# Binder design against a Leotiomycetes protein-tyrosine-phosphatase

Target, a protein-tyrosine-phosphatase from Leotiomycetes: MEEKKSAIRVIPDLYLSSFPNELDKKYTHVLNMCMTPHKALSHASHPPESLHLKLLDWDDITPYIPQILMYITTVLENPQNRVLVHCVLGVNRSAAAVIAYLCHRNGSNATTALEYLKGRKLDVQPSAMFLQQIDKYFGYKDTFEVDPMVAFHERLRKRKAGK

Starting minibinder: NSMEKVKEAYYDTRYANDFLSYLIEKIKTEELKKKAAEYIKKIKELKLEVLESAFKKVEGEEVDFDKIDEKLDEIEDLLEELNELVEENN

Predicted starting complex, target first:
């Protein structure tokens, strides 16, 4: 049984996914947050408008936040538009972009936006680094609570056990 | 399942990077910075190599996951050594 591409509606007309092999024609706009361009866009007769922000998972997202906010806000002013935000796995870079937008739209901190987003797409797990950068951008208190040393060693045990 | 291996490599690298960032924040003296510098440089290089290799699978290329696993082992070893260095020197 094929797992559907996990494009999930976050709010009306705003969607989040992993890298789409084929773009649904309903999308009028695409925000690509990863290094890989779309092959499908190059072959479409009427491709969506797109913005490609080449971001690695360890890059500072802060310089991109103004552009992300302006793009999504402007696109959603027209209720006929639908925007897809994606990266490779749909769990970090694109999730962080959506979280930044939710913080802007709702006046909430990154943790609150993440809780909402997890209710829509369970597997999102933006990095503590991106969440901290988003909170700093908006002037919110850092609410990161995961101990990186504990998390790393838990992950290491899991990897070694799988060998 | 090659895509599951991509996801696992991604998370292994991400948790390692979060721990690296945590350790870097604990390095407060120029003496410790000098001792840690080569560890940090090598870990960052290996991290990039792992992610670039794993993500080639998303682009449809064949990927040597055994080589990725070897690099992850090296990252882990370097992080444990860096952690010991940081803990011993506060």
């Amino acid at each position: 049984m094929e797992e559907k591409k996990s494009a999930i509606r976050v709010i009306p007309d705003l969607y989040l996914s992993s890298f789409p092999n084929e773009l649904d024609k309903k999308y009028t706009h695409v925000l690509n947050m990863c290094m890989t361009p779309h092959k499908a866009l190059s072959h479409a007769s009427h491709p969506p408008e797109s913005l490609h922000l080449k971001l690695l998972d360890w890059d500072d997202i802060t310089p991109y936040i103004p552009q992300i906010l302006m793009y999504i806000t402007t696109v959603l002013e027209n209720p006929q538009n639908r925007v897809l935000v994606h990266c490779v796995l749909g769990v970090n870079r694109s999730a962080a972009a959506v979280i930044a937008y939710l913080c802007h739209r709702n006046g909430s901190n990154a943790t609150t936006a993440l809780e909402y987003l997890k209710g829509r797409k369970l597997d999102v797990q933006p990095s503590a680094m991106f969440l901290q950068q988003i909170d700093k951008y908006f002037g919110y208190k850092d609410t990161f609570e995961v101990d990186p040393m504990v998390a790393f060693h838990e992950r290491l045990r899991k990897r070694k056990a799988g060998k | 399942n090659s895509m599951e291996k991509v996801k696992e490599a991604y998370y292994d690298t991400r948790y390692a990077n979060d721990f690296l960032s945590y350790l870097i924040e604990k390095i407060k003296t120029e003496e410790l910075k000098k001792k840690a510098a080569e560890y940090i440089k090598k870990i960052k290089e290996l991290k990039l190599e792992v992610l670039e290799s794993a993500f080639k699978k998303v682009e449809g290329e064949e990927v040597d996951f055994d080589k990725i696993d070897e690099k992850l082992d090296e990252i882990e070893d370097l992080l444990e050594e860096l952690n010991e260095l940081v803990e011993e020197n506060n």

All structures and effects here are computed rather than measured, with each effect drawn from a comparison of predicted interfaces.

## Trial 1: Asn17Pro and Phe19Tyr

Replacing Asn17 with proline and Phe19 with tyrosine in the binder's first helix has a strongly negative predicted effect. In the incumbent, here the starting design, Asn17 grazes target Trp58, and Phe19 lies against target Met149, Phe152 and His153. The variant cannot be placed reliably. Proline may disrupt the helix, or the added hydroxyl may suit this largely nonpolar patch poorly.

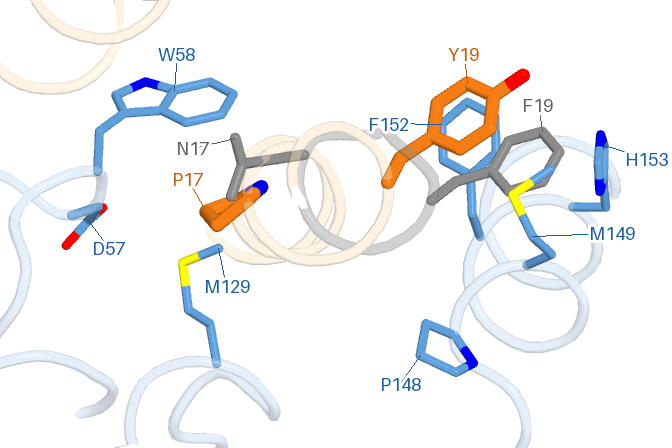
Asn17Pro and Phe19Tyr near target Trp58, Met149, Phe152 and His153, with old side chains gray, new ones orange and target residues blue. Dashes in these pictures mark polar contacts in a single prediction; the description keeps to bonds found in a majority of the models.

## Trial 2: Tyr10Lys and Glu76Asp

With Tyr10Lys and Glu76Asp, predicted affinity is far lower. Binder Tyr10 hydrogen-bonds to target Asp57 and Asn92 and rests on target Leu89. Glu76, in the binder's third helix, lies along target Phe152 and Leu156 and pairs with target Arg159 and Lys160. No dependable pose emerges, and losing either the ring or glutamate's reach could be responsible.

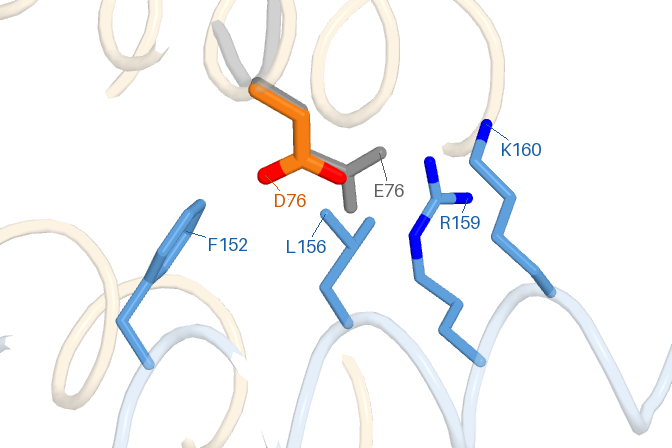
Glu76Asp, overlaid on the earlier design's pose, with target Phe152, Leu156, Arg159 and Lys160.

## Trial 3: Tyr11Asn and Glu59Leu

The variant carrying Tyr11Asn and Glu59Leu ranks much worse. Binder Tyr11 leans on target Gln125, while Glu59, in the binder's second helix, hydrogen-bonds to target Thr36. Asparagine offers less surface and leucine's side chain cannot hydrogen-bond, but with the binding mode uncertain, neither explanation can be checked.

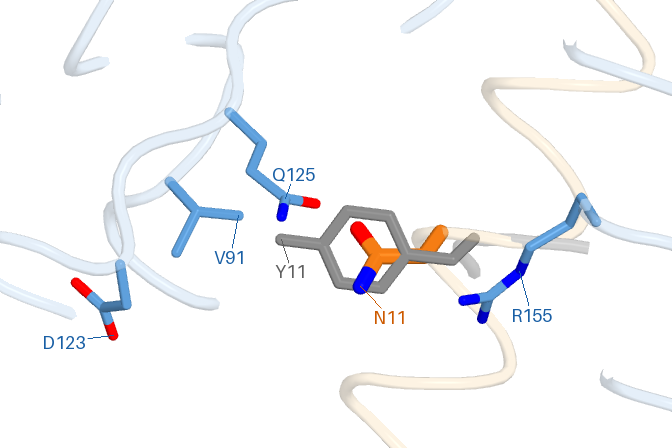
Tyr11Asn beside target Val91, Asp123, Gln125 and Arg155.

## Trial 4: Tyr15Met and Asp73Lys

Together, Tyr15Met and Asp73Lys are predicted to diminish binding sharply. Binder Tyr15 hydrogen-bonds to target Gln125 and covers target Ala151 and Arg155. Binder Asp73 forms salt bridges with target Arg159, Lys160 and Lys163. The variant finds no settled position, plausibly because lysine brings positive charge to a basic patch, although losing the tyrosine may also matter.

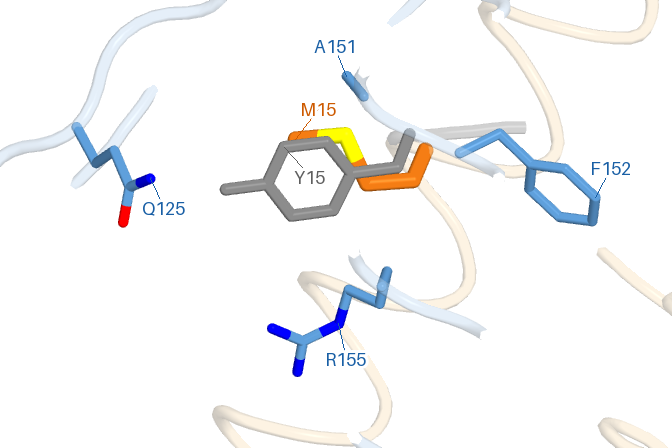
Tyr15Met with target Gln125, Ala151, Phe152 and Arg155.

## Trial 5: Phe55Trp

For Phe55Trp alone, the predicted effect is strongly negative. Phe55, in the binder's second helix, makes a nonpolar contact with target Val88. Tryptophan is also aromatic, yet the modelled complex becomes unreliable, which suggests that this site is sensitive to ring size or shape.

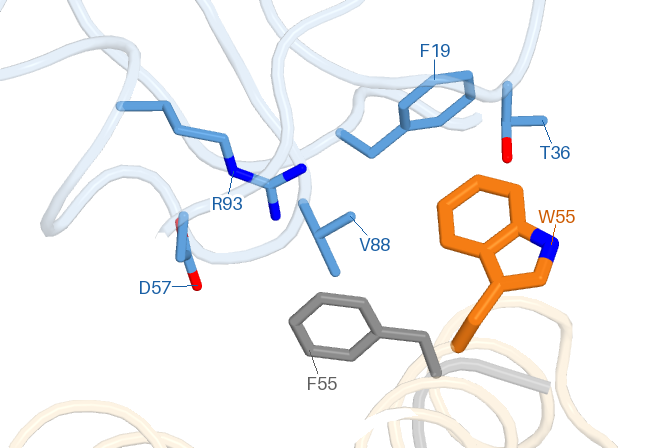
Phe55Trp among target Phe19, Thr36, Asp57, Val88 and Arg93.

## Trial 6: Asp18Ile and Tyr22Ile

Introducing Asp18Ile and Tyr22Ile makes the design rank far worse. In the binder's first helix, Asp18 only brushes target Pro148, while Tyr22 lies over target Pro148 and Met149. The variant's placement is unresolved. Branched isoleucine may be a poor substitute for the flat ring, or the polar group at binder position 18 may be needed.

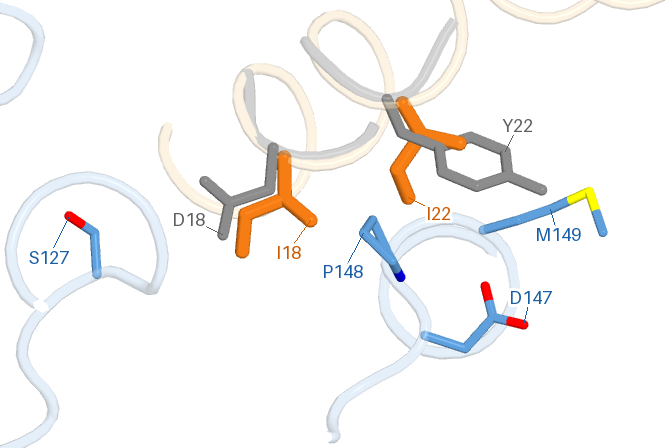
Asp18Ile and Tyr22Ile, overlaid on the earlier design's pose, near target Ser127, Pro148 and Met149.

## Trial 7: Phe55Val and Glu76Ile

Predicted affinity is much lower with Phe55Val and Glu76Ile, and no trustworthy pose results. Valine shrinks the binder side chain facing target Val88. Isoleucine could suit target Phe152 and Leu156, but cannot keep the salt bridges to target Arg159 and Lys160. Either replacement may be at fault.

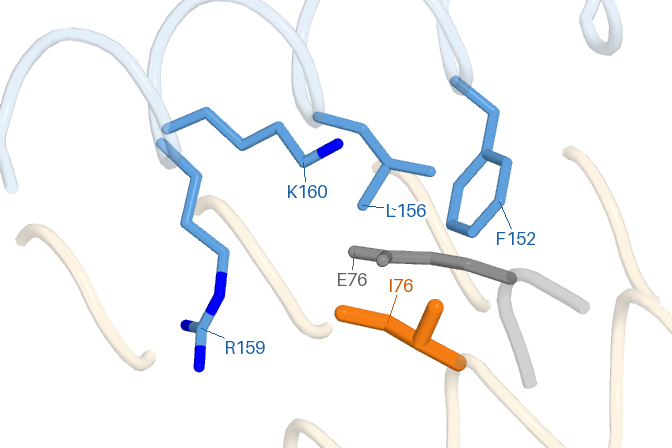
Glu76Ile with target Phe152, Leu156, Arg159 and Lys160.

## Trial 8: Asp18Asn and Leu48Phe

The pair Asp18Asn and Leu48Phe ranks worse. Both binder residues are marginal in the incumbent, Asp18 skimming target Pro148 and Leu48 skimming target Trp58. The variant loses a charge, gains bulk and has no well-defined pose. Such light original contacts do not explain the decline.

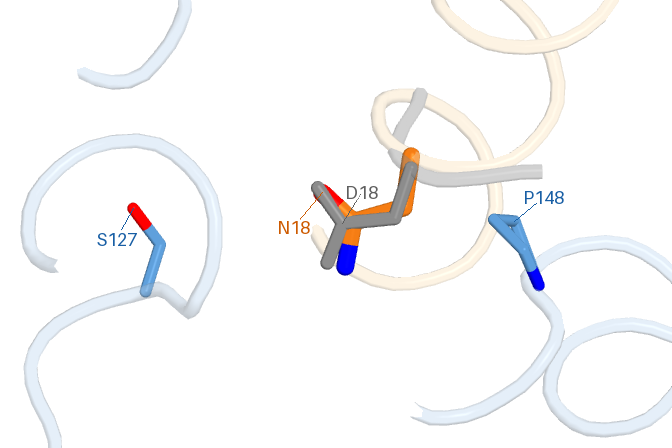
Asp18Asn near target Ser127 and Pro148.

## Trial 9: Leu48Met and Asp69Glu

Leu48Met with Asp69Glu is predicted to diminish binding. Binder Leu48 sits at the fringe of target Trp58, and Asp69, in the binder's third helix, pairs with target Arg159 and Lys163. Both replacements are conservative, yet the variant is not placed with confidence. Geometry may matter as well as charge at position 69, though methionine could equally be the cause.

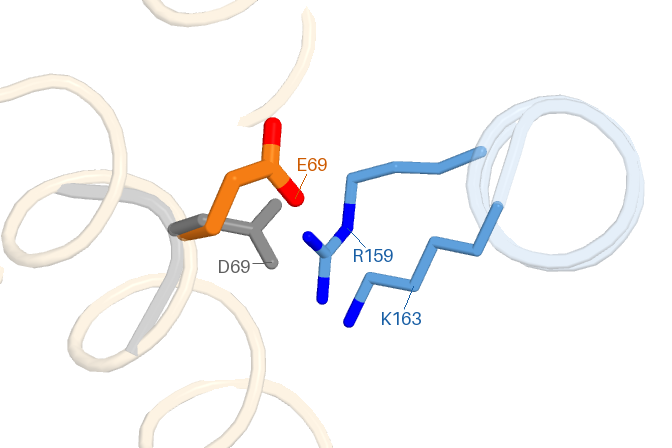
Asp69Glu, overlaid on the earlier design's pose, with target Arg159 and Lys163.

## Trial 10: Asp69Tyr and Asp73Trp

With Asp69Tyr and Asp73Trp, the predicted effect is negative. The binder's aspartates face the basic patch of target Arg159, Lys160 and Lys163. Aromatic rings can associate with cations but cannot form salt bridges, which may be why the variant has no reliable binding mode.

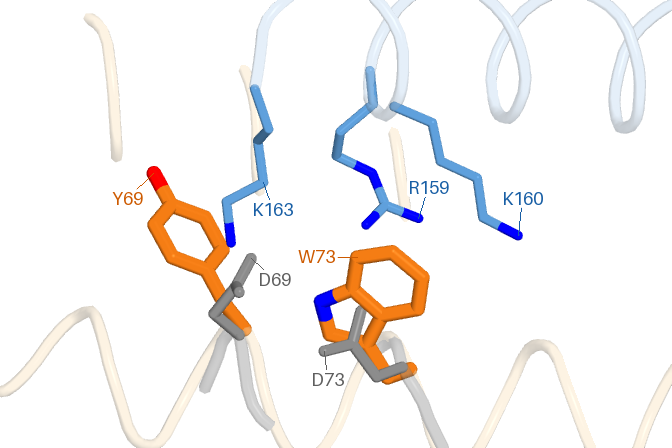
Asp69Tyr and Asp73Trp facing target Arg159, Lys160 and Lys163.

## Trial 11: Glu59Asp

On its own, Glu59Asp ranks far worse. Binder Glu59 hydrogen-bonds to target Thr36; aspartate holds the same charge closer to the backbone and leaves the pose uncertain. That bond may be disturbed, but it hardly accounts for so large an effect. The starting design remains the incumbent.

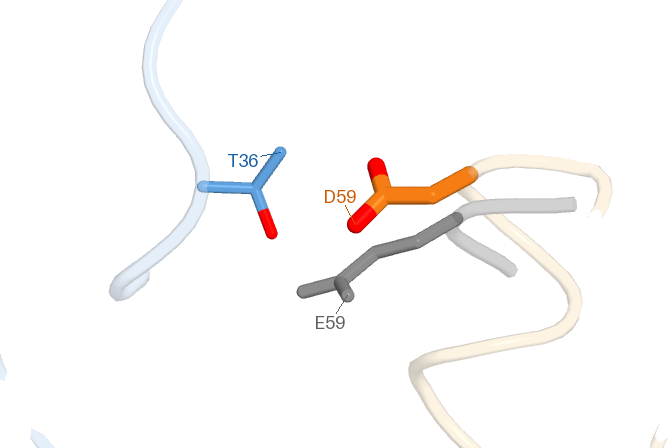
Glu59Asp beside target Thr36.

## Trial 12: Lys5Glu and Lys47Met

Lys5Glu and Lys47Met are together predicted to boost binding greatly, and the variant becomes the incumbent. Binder position 5 has no consistent target contact before or after. Position 47, in the binder's second helix, lies against target Trp58 in both designs, and uncharged methionine plausibly suits that ring better. Reduced positive charge may also help against the target's basic patch, so neither replacement can take sole credit.

Elsewhere, binder Val6 meets target Leu89, and binder Lys7 gains a salt bridge to target Asp123. Binder Tyr10 shifts its packing from target Asp57 to Trp58, while binder Arg14 loses a hydrogen bond to the backbone of target Gln125.

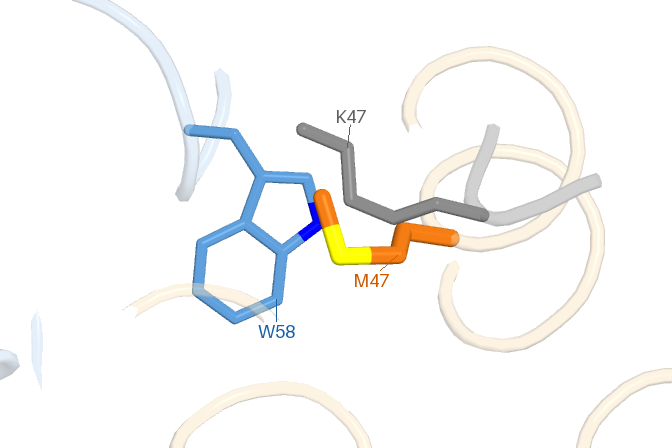
Lys47Met against target Trp58.

## Trial 13: Asp12Val and Glu80Asp

Adding Asp12Val and Glu80Asp gives higher predicted affinity, and both are carried forward. In the binder's first helix, position 12 trades a salt bridge with target Arg155 for packing against target Phe152, Arg155, Leu156 and Arg159. Valine probably suits this surface because the arginine stems, like their neighbours, are nonpolar. Binder Asp80 keeps the hydrogen bond to target His153 but loses glutamate's packing there.

Binder Glu5 also gains a backbone hydrogen bond with target Arg159, and binder Tyr10 returns to target Asp57, while binder Val6 leaves target Leu89. Valine offers the more evident explanation, but is not tested alone.

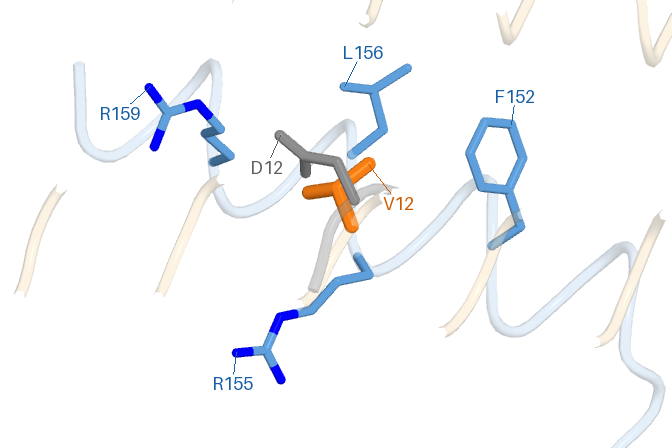
Asp12Val with target Phe152, Arg155, Leu156 and Arg159.

## Trial 14: Tyr11Leu and Lys44Ala

The predicted effect of Tyr11Leu with Lys44Ala is strongly negative. Binder Tyr11 now contacts target Val91, Gln125 and Arg155 and hydrogen-bonds to the backbone of target Asp123. Leucine keeps the Gln125 and Arg155 contacts but loses the rest. Alanine gives up binder Lys44's contact with target Trp58, and binder Asn17 loses its bond to the backbone of target Asp57. As in trial 3, tyrosine's reach and hydroxyl may be missed, though a second replacement again clouds the inference.

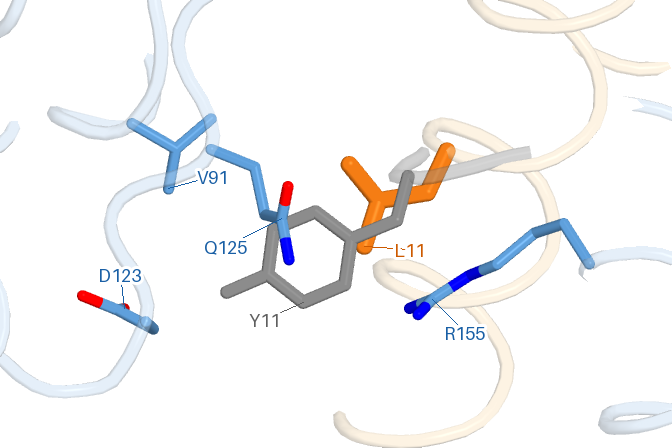
Tyr11Leu with target Val91, Asp123, Gln125 and Arg155.

## Trial 15: Glu59Gln

Glu59Gln ranks better and joins the incumbent. By now binder position 59 only grazes target Asn21, with either side chain, and the one other change is that binder Leu72 leaves target Arg159. The contacts do not explain the gain. A neutral polar group may simply be more comfortable at this edge.

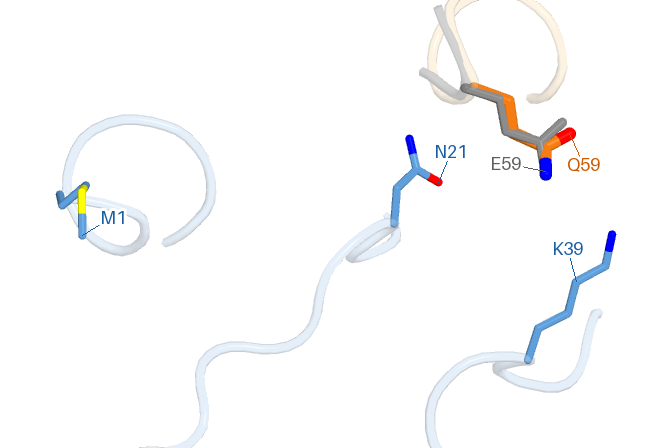
Glu59Gln near target Met1, Asn21 and Lys39.

## Trial 16: Tyr10Phe and Asp73Gln

Predicted affinity is far lower after Tyr10Phe and Asp73Gln. Binder Phe10 still rests against target Asp57, Leu89 and Val91, but lacks the hydroxyl that bonded to target Asp57 and Asn92. Binder Gln73 reduces a salt bridge with target Lys160 to a hydrogen bond. The link from binder Glu5 to target Lys163 also disappears. Lost polar interactions probably explain the result, though each replacement's share is unknown.

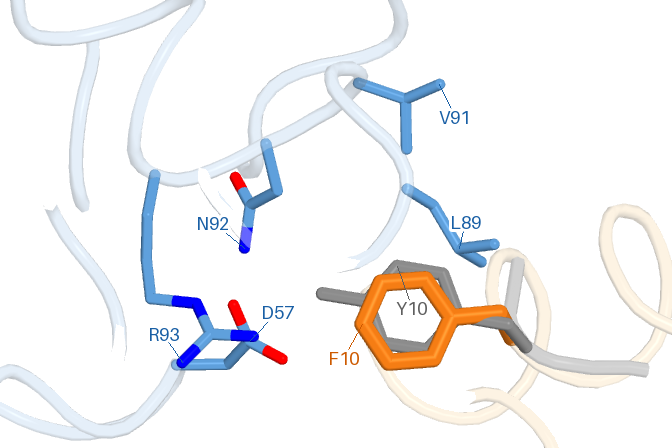
Tyr10Phe among target Asp57, Leu89, Val91 and Asn92.

## Trial 17: Asp69Trp

Asp69Trp is predicted to diminish binding substantially. Binder Asp69 forms salt bridges with target Arg159 and Lys163, whereas tryptophan lies against target Leu156 and Arg159. Binder Glu5 and Val12 also lose interactions with Arg159, so the ring may disturb its neighbours. Along with trials 9 and 10, this suggests that the position favors a short acid.

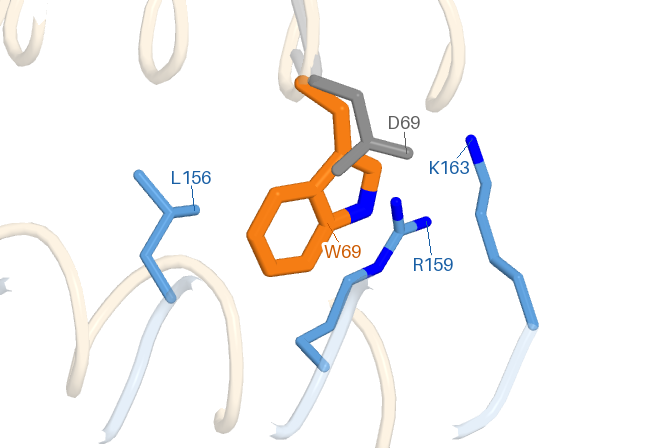
Asp69Trp with target Leu156, Arg159 and Lys163.

## Trial 18: Val58Glu and Gln59Asn

With Val58Glu and Gln59Asn, predicted affinity is essentially unchanged, and the incumbent stays. Binder Val58 has a backbone hydrogen bond with target Asn21; glutamate instead makes glancing contacts with target Lys4, Lys5, Ser18, Val88 and Leu89. Binder Asn59 remains peripheral. Binder Tyr15 gains a hydrogen bond to target Arg155 while binder Tyr10 loses one to target Asn92, so gains and losses may cancel.

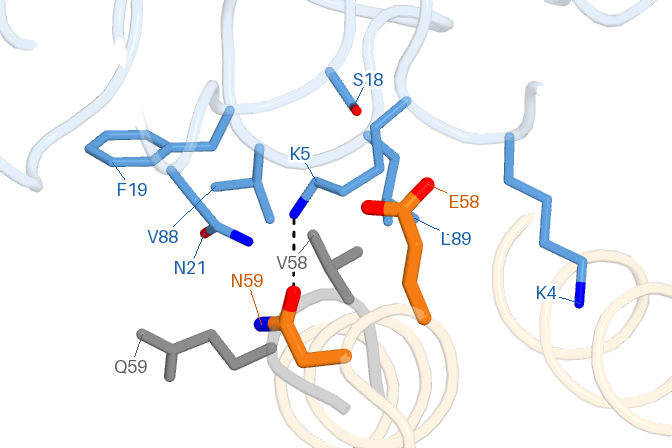
Val58Glu and Gln59Asn near target Lys4, Lys5, Asn21, Val88 and Leu89.

## The final design

The best design is the variant from trial 15, carrying Lys5Glu, Asp12Val, Lys47Met, Glu59Gln and Glu80Asp. It ranks far better than the start, and its interface is predicted with confidence.

Final sequence: NSMEEVKEAYYVTRYANDFLSYLIEKIKTEELKKKAAEYIKKIKELMLEVLESAFKKVQGEEVDFDKIDEKLDEIEDLLDELNELVEENN

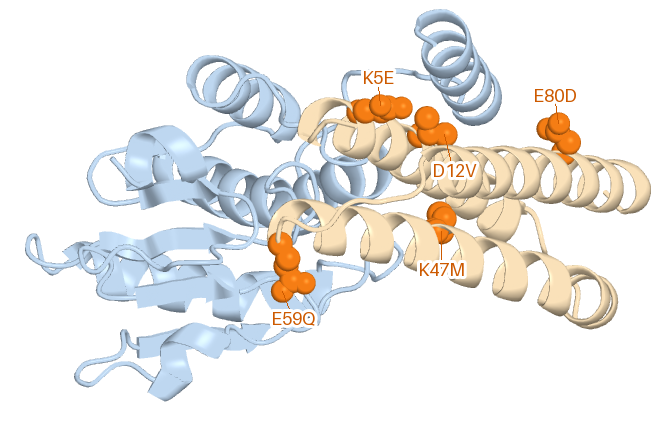
The final complex, with the target pale blue, the binder pale orange and side chains that differ from the start as orange spheres.

## What the predictions favor

The binder's first helix carries much of the modelled interface. The predictions favor tyrosine at binder positions 10 and 11, where rings pack against target loops and hydroxyls can reach target Asp57, Asn92 and the Asp123 backbone. Binder Val12, Tyr15, Phe19 and Tyr22 cover the target helix from Pro148 to Arg159, centred on Phe152, and binder Asp18 bonds to the backbone of target Ala128 and Met129.

In the binder's second helix, the favored choices are methionine at 47 against target Trp58, phenylalanine at 55 against target Val88, and glutamine at 59. The target's Arg159, Lys160 and Lys163 appear to want acids, supplied by binder Glu5, Asp69, Asp73 and Glu76.

The clearest replacements to avoid, each tested alone, are Phe55Trp, Glu59Asp and Asp69Trp. Paired trials also argue, less decisively, against proline in the first helix, loss of its tyrosines, and neutralizing or reversing the acids that face the target's basic patch.